A leucine one residue from the end of the target, a DUF3253 domain-containing protein from Pseudomonadota, sat in a loop where both the framework and CDR3 of a nanobody binder met it. Every structure here was computed and every binding outcome inferred from those models, with nothing measured.

Target sequence: MMTQDSHSIPSLENDILKVLTRDATRTLSAPELAQAIAAEADWRSLLMPIRRAAVAMAQSGRLVIYRKGKPADPLDFRGVYRVGLPRLD

Starting nanobody: EVQLVESGGGLVQPGRSLTLSCAASGFTSSESFMGWYRQAPGKQRELVAAIVDEFTAYADSVKGRFTISRDNAKNSIYLQMNSLRPEDTALYYCAKAVRPGARKSGGVVYTYWGQGTQVTVSS

This is the structural model for those sequences.
């Protein structure tokens, strides 16, 4: 599975979008997303790269980071989070 | 300032097709989320189709019948709606999600909405 240095080919951001676009109404936790990308491999090694990618993607408007069901500031959040495509509810 | 203008709605019979258009102005970024949403009377607004980068997503109820596409030269997205059904009747909105220029606590992605275009599917 991908290491920190290999997330650009294919980029980890593209892998995240593939997973999110399978069901655009769903949000996923970082572990759920990592497991979907890594399949049978060690998904825990993806948790930090996923957080970095999610922050960058949220800053460009490609996804939203959620905490407790509400959008969070990608530059100022802590703890458990979920990600999803932008929602309007 | 972003403006979104939808067009292409109308009254059609079941089984027919319509193409919706959404023109965006005031933006140059092609990589942000854009999408089509709909709201039927008495219902909450729901996502119909989305496009982000080269990836597309669809609500289960429209998969195989609706296709979202983007024309970056025209800053526009489209929704091709085939095999229309009475349950597709709704006000259809184009939306674009952006992060506000100045960062603020709360982290809210700001969503721009168009005025909506009505699609009515009835015999």
């Amino acid at each position: 599975m991908m290491t920190q240095d290999s997330h650009s080919i294919p980029s980890l951001e593209n892998d995240i979008l593939k997973v999110l676009t399978r069901d655009a109404t769903r949000t996923l936790s970082a572990p759920e997303l990592a497991q979907a990308i890594a399949a049978e491999a060690d998904w825990r090694s993806l948790l930090m790269p996923i957080r970095r990618a999610a922050v960058a993607m949220a800053q460009s408007g490609r996804l939203v980071i959620y905490r407790k069901g509400k959008p969070a500031d990608p530059l100022d959040f802590r703890g458990v989070y979920r990600v999803g495509l932008p929602r309007l509810d | 300032e972003v403006q979104l203008v939808e067009s292409g709605g109308g009254l059609v019979q079941p089984g027919r097709s319509l193409t919706l258009s959404c023109a965006a102005s005031g933006f140059t970024s092609s990589e942000s989320f854009m999408g089509w949403y709909r709201q039927a009377p008495g219902k909450q607004r729901e996502l119909v189709a989305a496009i982000v980068d080269e990836f597309t997503a669809y609500a289960d109820s429209v998969k195989g019948r609706f296709t979202i596409s983007r024309d970056n030269a025209k800053n526009s997205i489209y929704l091709q709606m085939n095999s229309l059904r009475p349950e597709d009747t709704a006000l259809y909105y184009c939306a674009k999600a952006v992060r506000p220029g100045a960062r603020k606590s709360g982290g809210v992605v700001y969503t721009y909405w168009g005025q909506g275009t009505q699609v009515t599917v009835s015999s």

Numbering runs sequentially along each chain and follows no antibody scheme. That leucine, target L88, lay against binder Y37, A95, T111 and W113. CDR1 met the target loop at G61, and CDR2 covered the target helix bearing N14, L17, K18 and T21. Every swap was in the binder, and each variant was compared with the parent, the best design up to that point.

## Variant 1

A57N in CDR2 came with A97T and S105R in CDR3. A57 had rested on target T21 and A97 on target P86, while S105 grazed target D73. Think of the trio as a large downgrade to predicted binding. No reliable pose emerged, and the start remained the parent. The alanine sites may have suited larger polar groups poorly, but no swap was isolated.

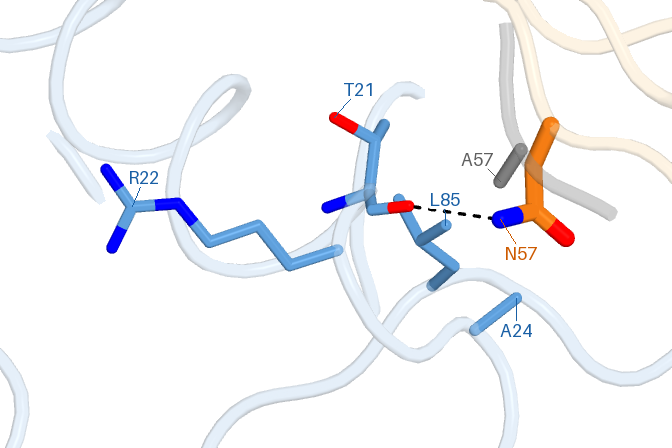
Binder swap A57N, with the old side chain gray, the new one orange, and target T21, R22, A24 and L85 blue. Here and below, any dashes link polar atoms that lie close in one sampled model; the text counts only contacts that most of the models share.

## Variant 2

V52Q changed a CDR2 valine lying against target L17 and R62. S105H and G106L changed CDR3 residues that skimmed target D73, with G106 also near target A72. The call for this set: predicted binding was sharply down, and the parent stayed. The binder could not be placed with confidence. Putting a polar amide against a leucine was one possible cause.

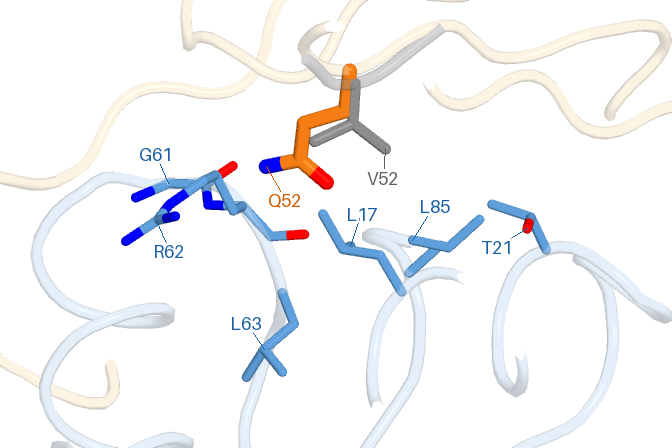
V52Q laid onto the parent's pose, with target L17, T21 and R62.

## Variant 3

R99D reversed the charge of a CDR3 residue that had formed a salt bridge with target D73. The mutant was classified as affinity-enhancing in the prediction and became the parent. The aspartate gave up the bridge and settled against target Q59 and S60 at a helix end. The long, positive arginine may have fitted this spot poorly despite its charge partner.

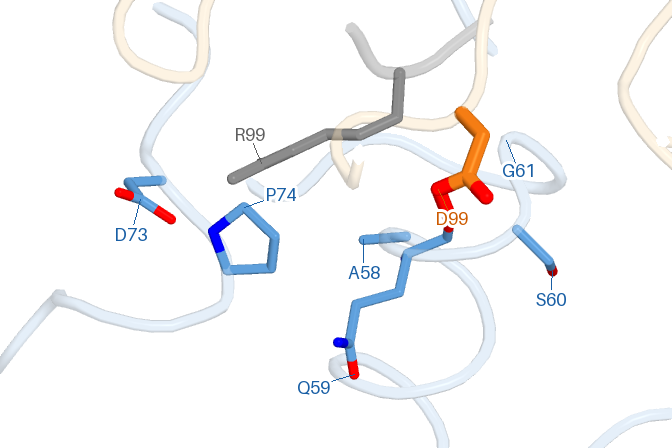
R99D among target Q59, S60, D73 and P74.

## Variant 4

F33V, V52D and D99Y altered all three CDRs. F33 had shared a backbone hydrogen bond with target G61 and leaned on target L85 and P86. V52 had met target L17 and R62, and D99 target Q59 and S60. Think of the combination as a steep downgrade to modelled binding. It yielded no trustworthy pose and was dropped. Removing the ring or charging the valine site could each have spoiled nonpolar packing, though the tyrosine could not be cleared.

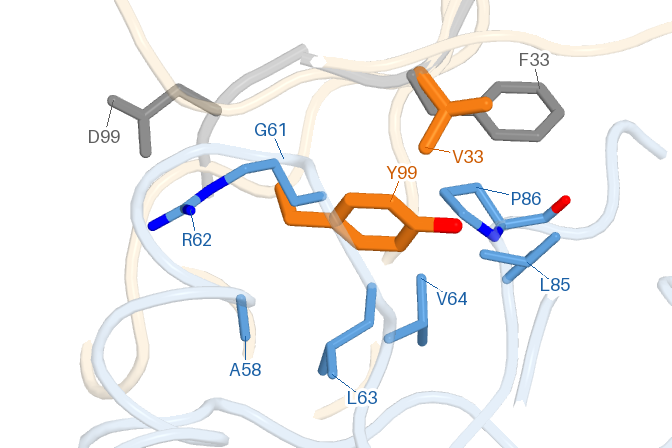
F33V and D99Y laid onto the parent's pose, with target A58, G61, L85 and P86.

## Variant 5

A57V enlarged the CDR2 alanine that sat on target T21. The call was that predicted binding went up, and the swap was carried forward. Valine kept that contact and reached target A24, probably because its extra methyl groups filled space at the end of the helix. Elsewhere, binder E31 took over the salt bridge to target R62 from binder D53, which also left target L17.

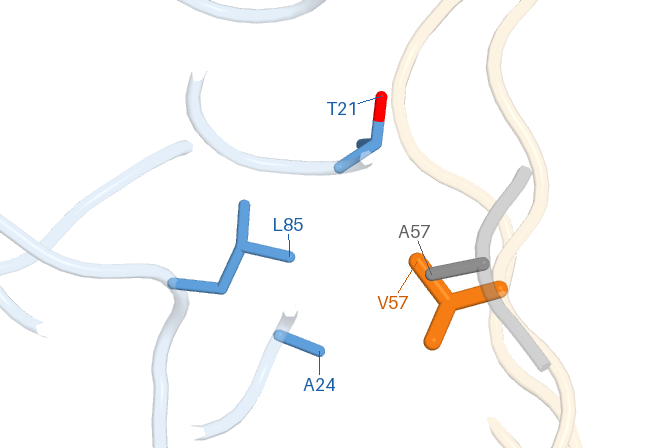
A57V beside target T21, A24 and L85.

## Variant 6

T111G removed a CDR3 side chain that had pressed on target L88. This mutant was classed as enhancing computed affinity and became the parent. Glycine only brushed the leucine. Binder D53 regained target L17 and its bridge to target R62, binder V109 reached target P71, and binder A97 lost a contact with target G61. Less bulk or a freer backbone may have let the binder seat itself better.

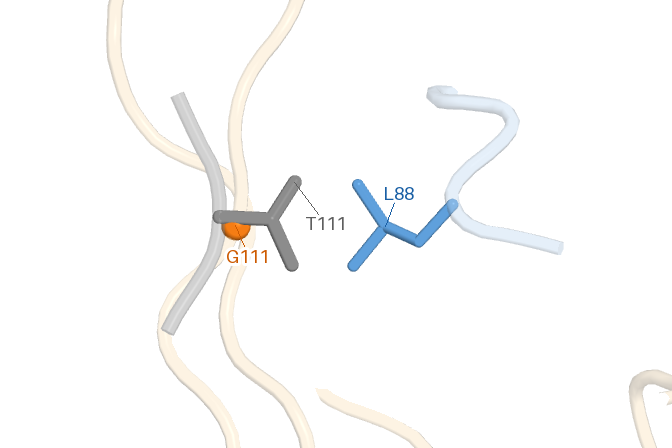
T111G next to target L88.

## Variant 7

F33R in CDR1 was joined by K96E and V109I in CDR3. F33 had held target G61, L85 and P86, K96 had scarcely reached target L88, and V109 had lain on target V64 and P71. Think of these swaps as a major downgrade to expected binding. With no dependable pose, the parent stood. A charge in place of the ring seemed a likely liability, although the other swaps could have contributed.

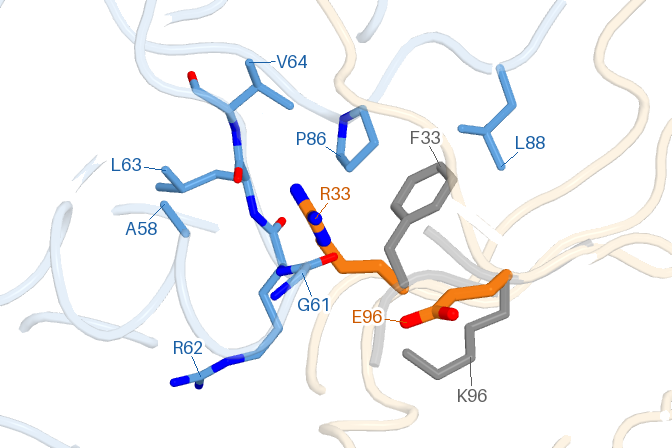
F33R and K96E laid onto the parent's pose, with target G61, V64, P86 and L88.

## Variant 8

E31R in CDR1 accompanied D99F and P100L in CDR3. In the parent, E31 only grazed target S60 and R62, D99 rested on target Q59, and P100 skimmed target A58. The call for the three: modelled binding was up, and all passed into the new parent.

R31 formed a salt bridge with target E13 and lay against target R62 despite their like charges. F99 spanned target Q59 and P74, while L100 found no lasting partner. Binder F33 added target L88 and binder W113 added target D89, as binder V109 lost target P71. Both the ion pair and the ring against proline were plausible gains, but neither could be credited alone.

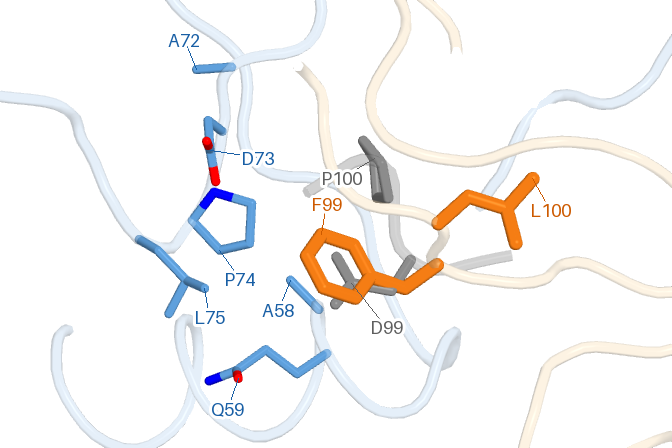
D99F and P100L with target A58, Q59, D73 and P74.

## Variant 9

R31N replaced the CDR1 arginine that bridged to target E13 and lay beside target R62. The mutant's predicted class was affinity-neutral, so the parent was kept. Asparagine lost the bridge and made only glancing contact with target R62. Relief from charge repulsion may have offset the loss, or the bridge may have been worth little.

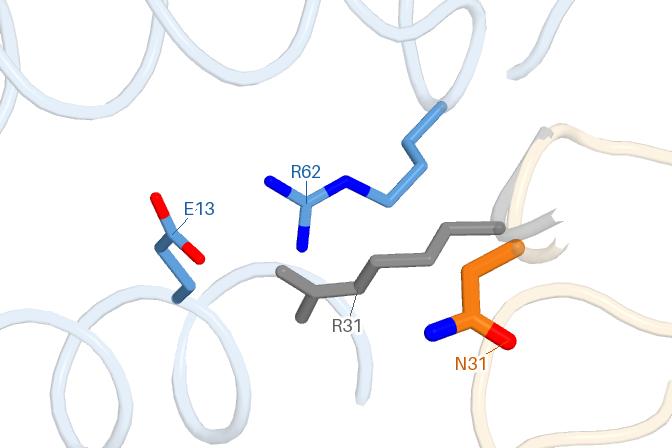
R31N with target E13 and R62.

## Variant 10

S32A in CDR1 came with F99G and V108G in CDR3. S32 had touched target G61, F99 had covered target Q59 and P74, and V108 had brushed target P71. Think of the set as neutral for predicted binding; it was not retained. A32 had no stable contact, and both glycines merely skimmed the target.

Binder F33 lost target L88 and its hydrogen bond to target G61. Binder R31 traded packing on target R62 for a backbone hydrogen bond, binder L47 gained one to target D89, and binder V109 met target P86. These shifts may have cancelled out, and the ring at 99 appeared dispensable in this setting.

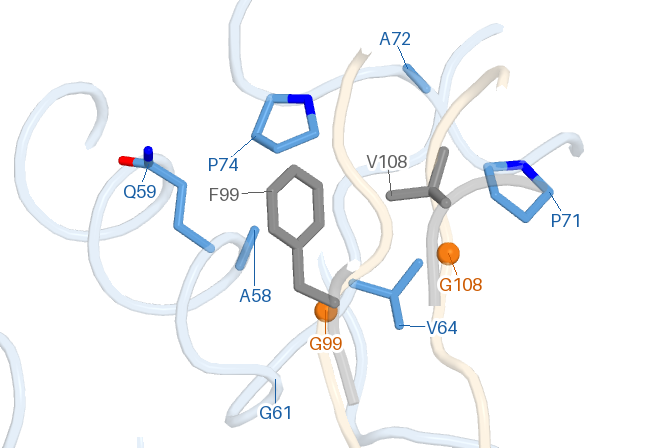
F99G and V108G with target Q59, V64, P71 and P74.

## Variant 11

S29N and F33Y changed CDR1, and F55L changed CDR2. S29 had grazed target S60, F33 had engaged target G61, L85, P86 and L88, and F55 had lain across target N14, L17 and K18. The call here was flat computed binding, leaving the parent in place. N29 drew closer to target S60, Y33 kept its backbone bond but lost target L85, and L55 lost target N14. Keeping an aromatic at 33 and a hydrophobe at 55 probably preserved enough packing.

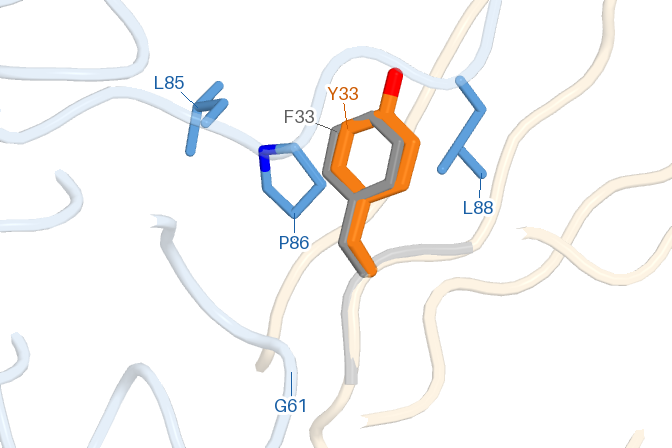
F33Y with target G61, L85, P86 and L88.

## Variant 12

D53G removed the CDR2 aspartate that touched target L17 and paired with the charge of target R62. The mutant was classified as neutral for expected affinity and set aside. Glycine hardly reached the leucine. Binder R31 lost its bridge to target E13 and its packing on target R62, and binder S32 left target G61. New contacts from binder L47 to target D89 and binder F99 to target D73 may have compensated, and neither salt bridge looked essential.

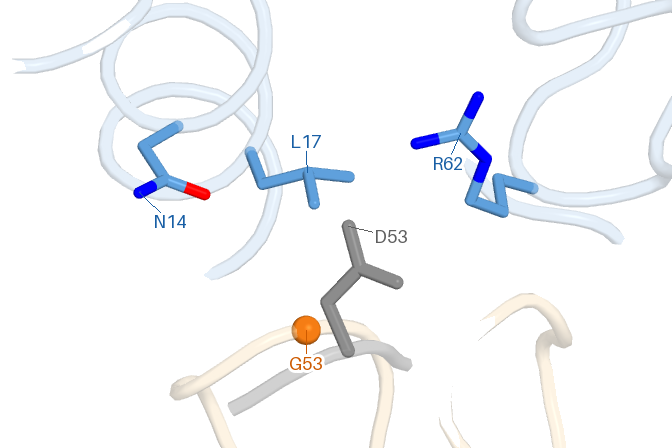
D53G with target N14, L17 and R62.

## Variant 13

F33P replaced the CDR1 residue whose backbone bonded to target G61 and whose ring met target L85, P86 and L88. Think of F33P as a downgrade to predicted binding; the parent held. Proline, which has no backbone NH, still touched target G61 and P86 but lost the hydrogen bond and both leucines. Variant 10 had tolerated losing that bond, so the cost more likely came from losing ring and bond together, or from a stiffer backbone.

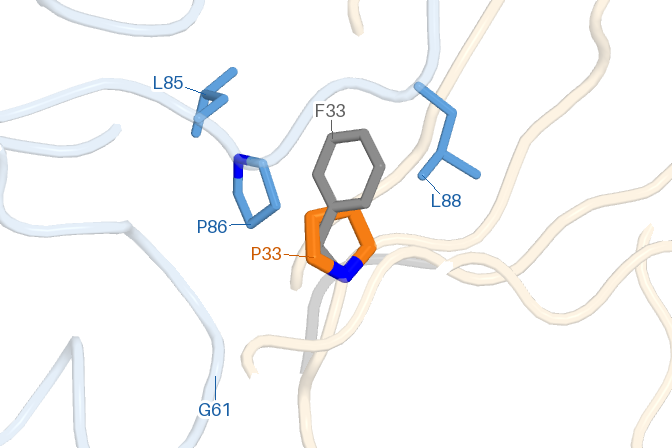
F33P with target G61, L85, P86 and L88.

## Variant 14

F55W enlarged the CDR2 ring lying on target N14, L17 and K18. The call for F55W: modelled binding was flat, and phenylalanine stayed. Tryptophan kept those partners, hydrogen-bonded to target N14 and extended to target T21. The contacts did not explain why this brought no gain.

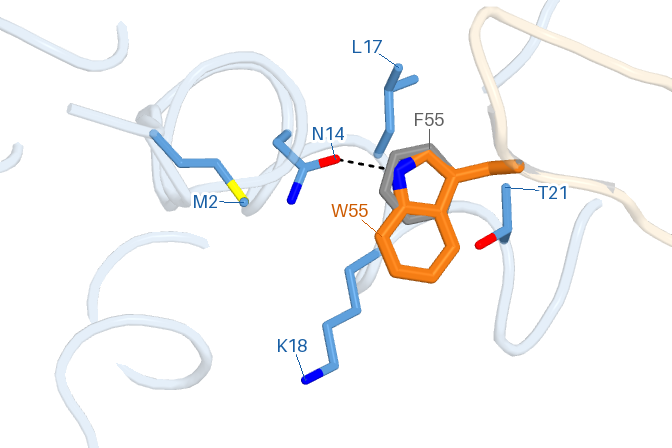
F55W with target N14, L17, K18 and T21.

## Variant 15

S32G trimmed the CDR1 serine resting on target G61. This mutant was predicted to be affinity-neutral and was not carried forward. Glycine made a backbone-to-backbone hydrogen bond with target S60, while binder R31 lost its bridge to target E13. The serine side chain seemed to contribute little.

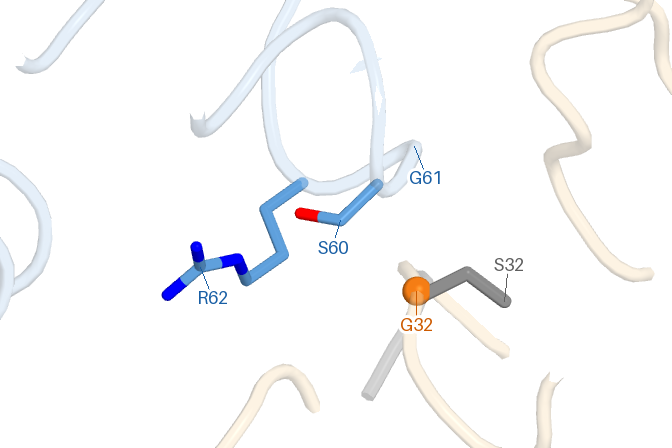
S32G with target S60, G61 and R62.

## Variant 16

T56D put a charge on a CDR2 position that only just reached target T21. Think of it as a neutral swap for computed binding, with the parent unchanged. Aspartate stayed equally peripheral, which probably explained the tolerance. Binder Y37 gained a hydrogen bond to the backbone of target L88 without evident benefit.

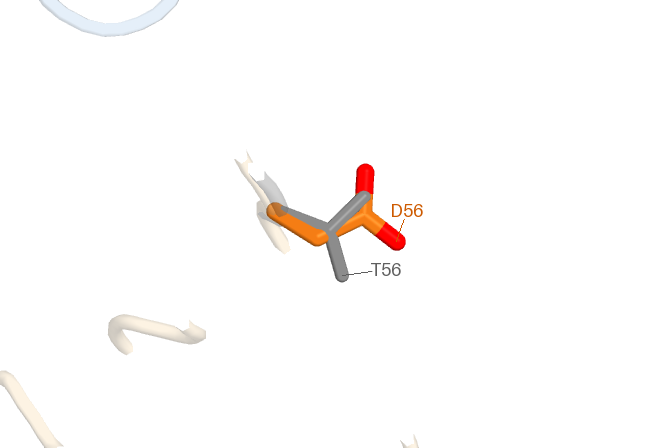
T56D, with no target residue close enough to be drawn.

## The best design and the target's preferences

Variant 8 was the best overall, with far better predicted binding than the start. It differed from the start by E31R, A57V, R99F, P100L and T111G.

Final sequence: EVQLVESGGGLVQPGRSLTLSCAASGFTSSRSFMGWYRQAPGKQRELVAAIVDEFTVYADSVKGRFTISRDNAKNSIYLQMNSLRPEDTALYYCAKAVFLGARKSGGVVYGYWGQGTQVTVSS

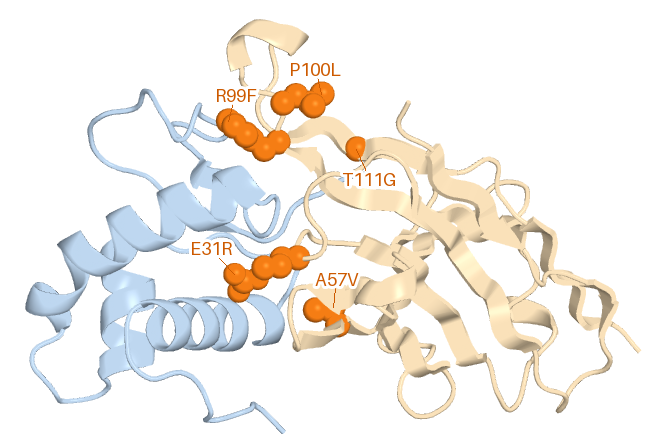
The whole final complex, with the target pale blue, the binder pale orange, and side chains that differ from the start as orange spheres.

The predictions favored a largely nonpolar grip on two parts of the target. On the loop side, an aromatic at binder 33 met target L85, P86 and L88 while its backbone bonded to target G61. Binder Y37, A97 and W113 also gathered around target L88, where glycine at binder 111 did better than threonine. On the helix side, binder V52 lay on target L17, binder 55 accepted phenylalanine, tryptophan or, alongside other swaps, leucine, and valine at binder 57 outdid alanine against target T21 and A24.

Salt bridges counted for less in the models. Those from binder 31 and 53 were expendable, and at binder 99 aspartate beat a bridging arginine, with phenylalanine and glycine also workable in combinations. The predictions argued against proline at binder 33. Less certainly, since these swaps came only in groups, they disfavored valine or arginine at 33 and polar or charged side chains at binder 52, 57 and 97.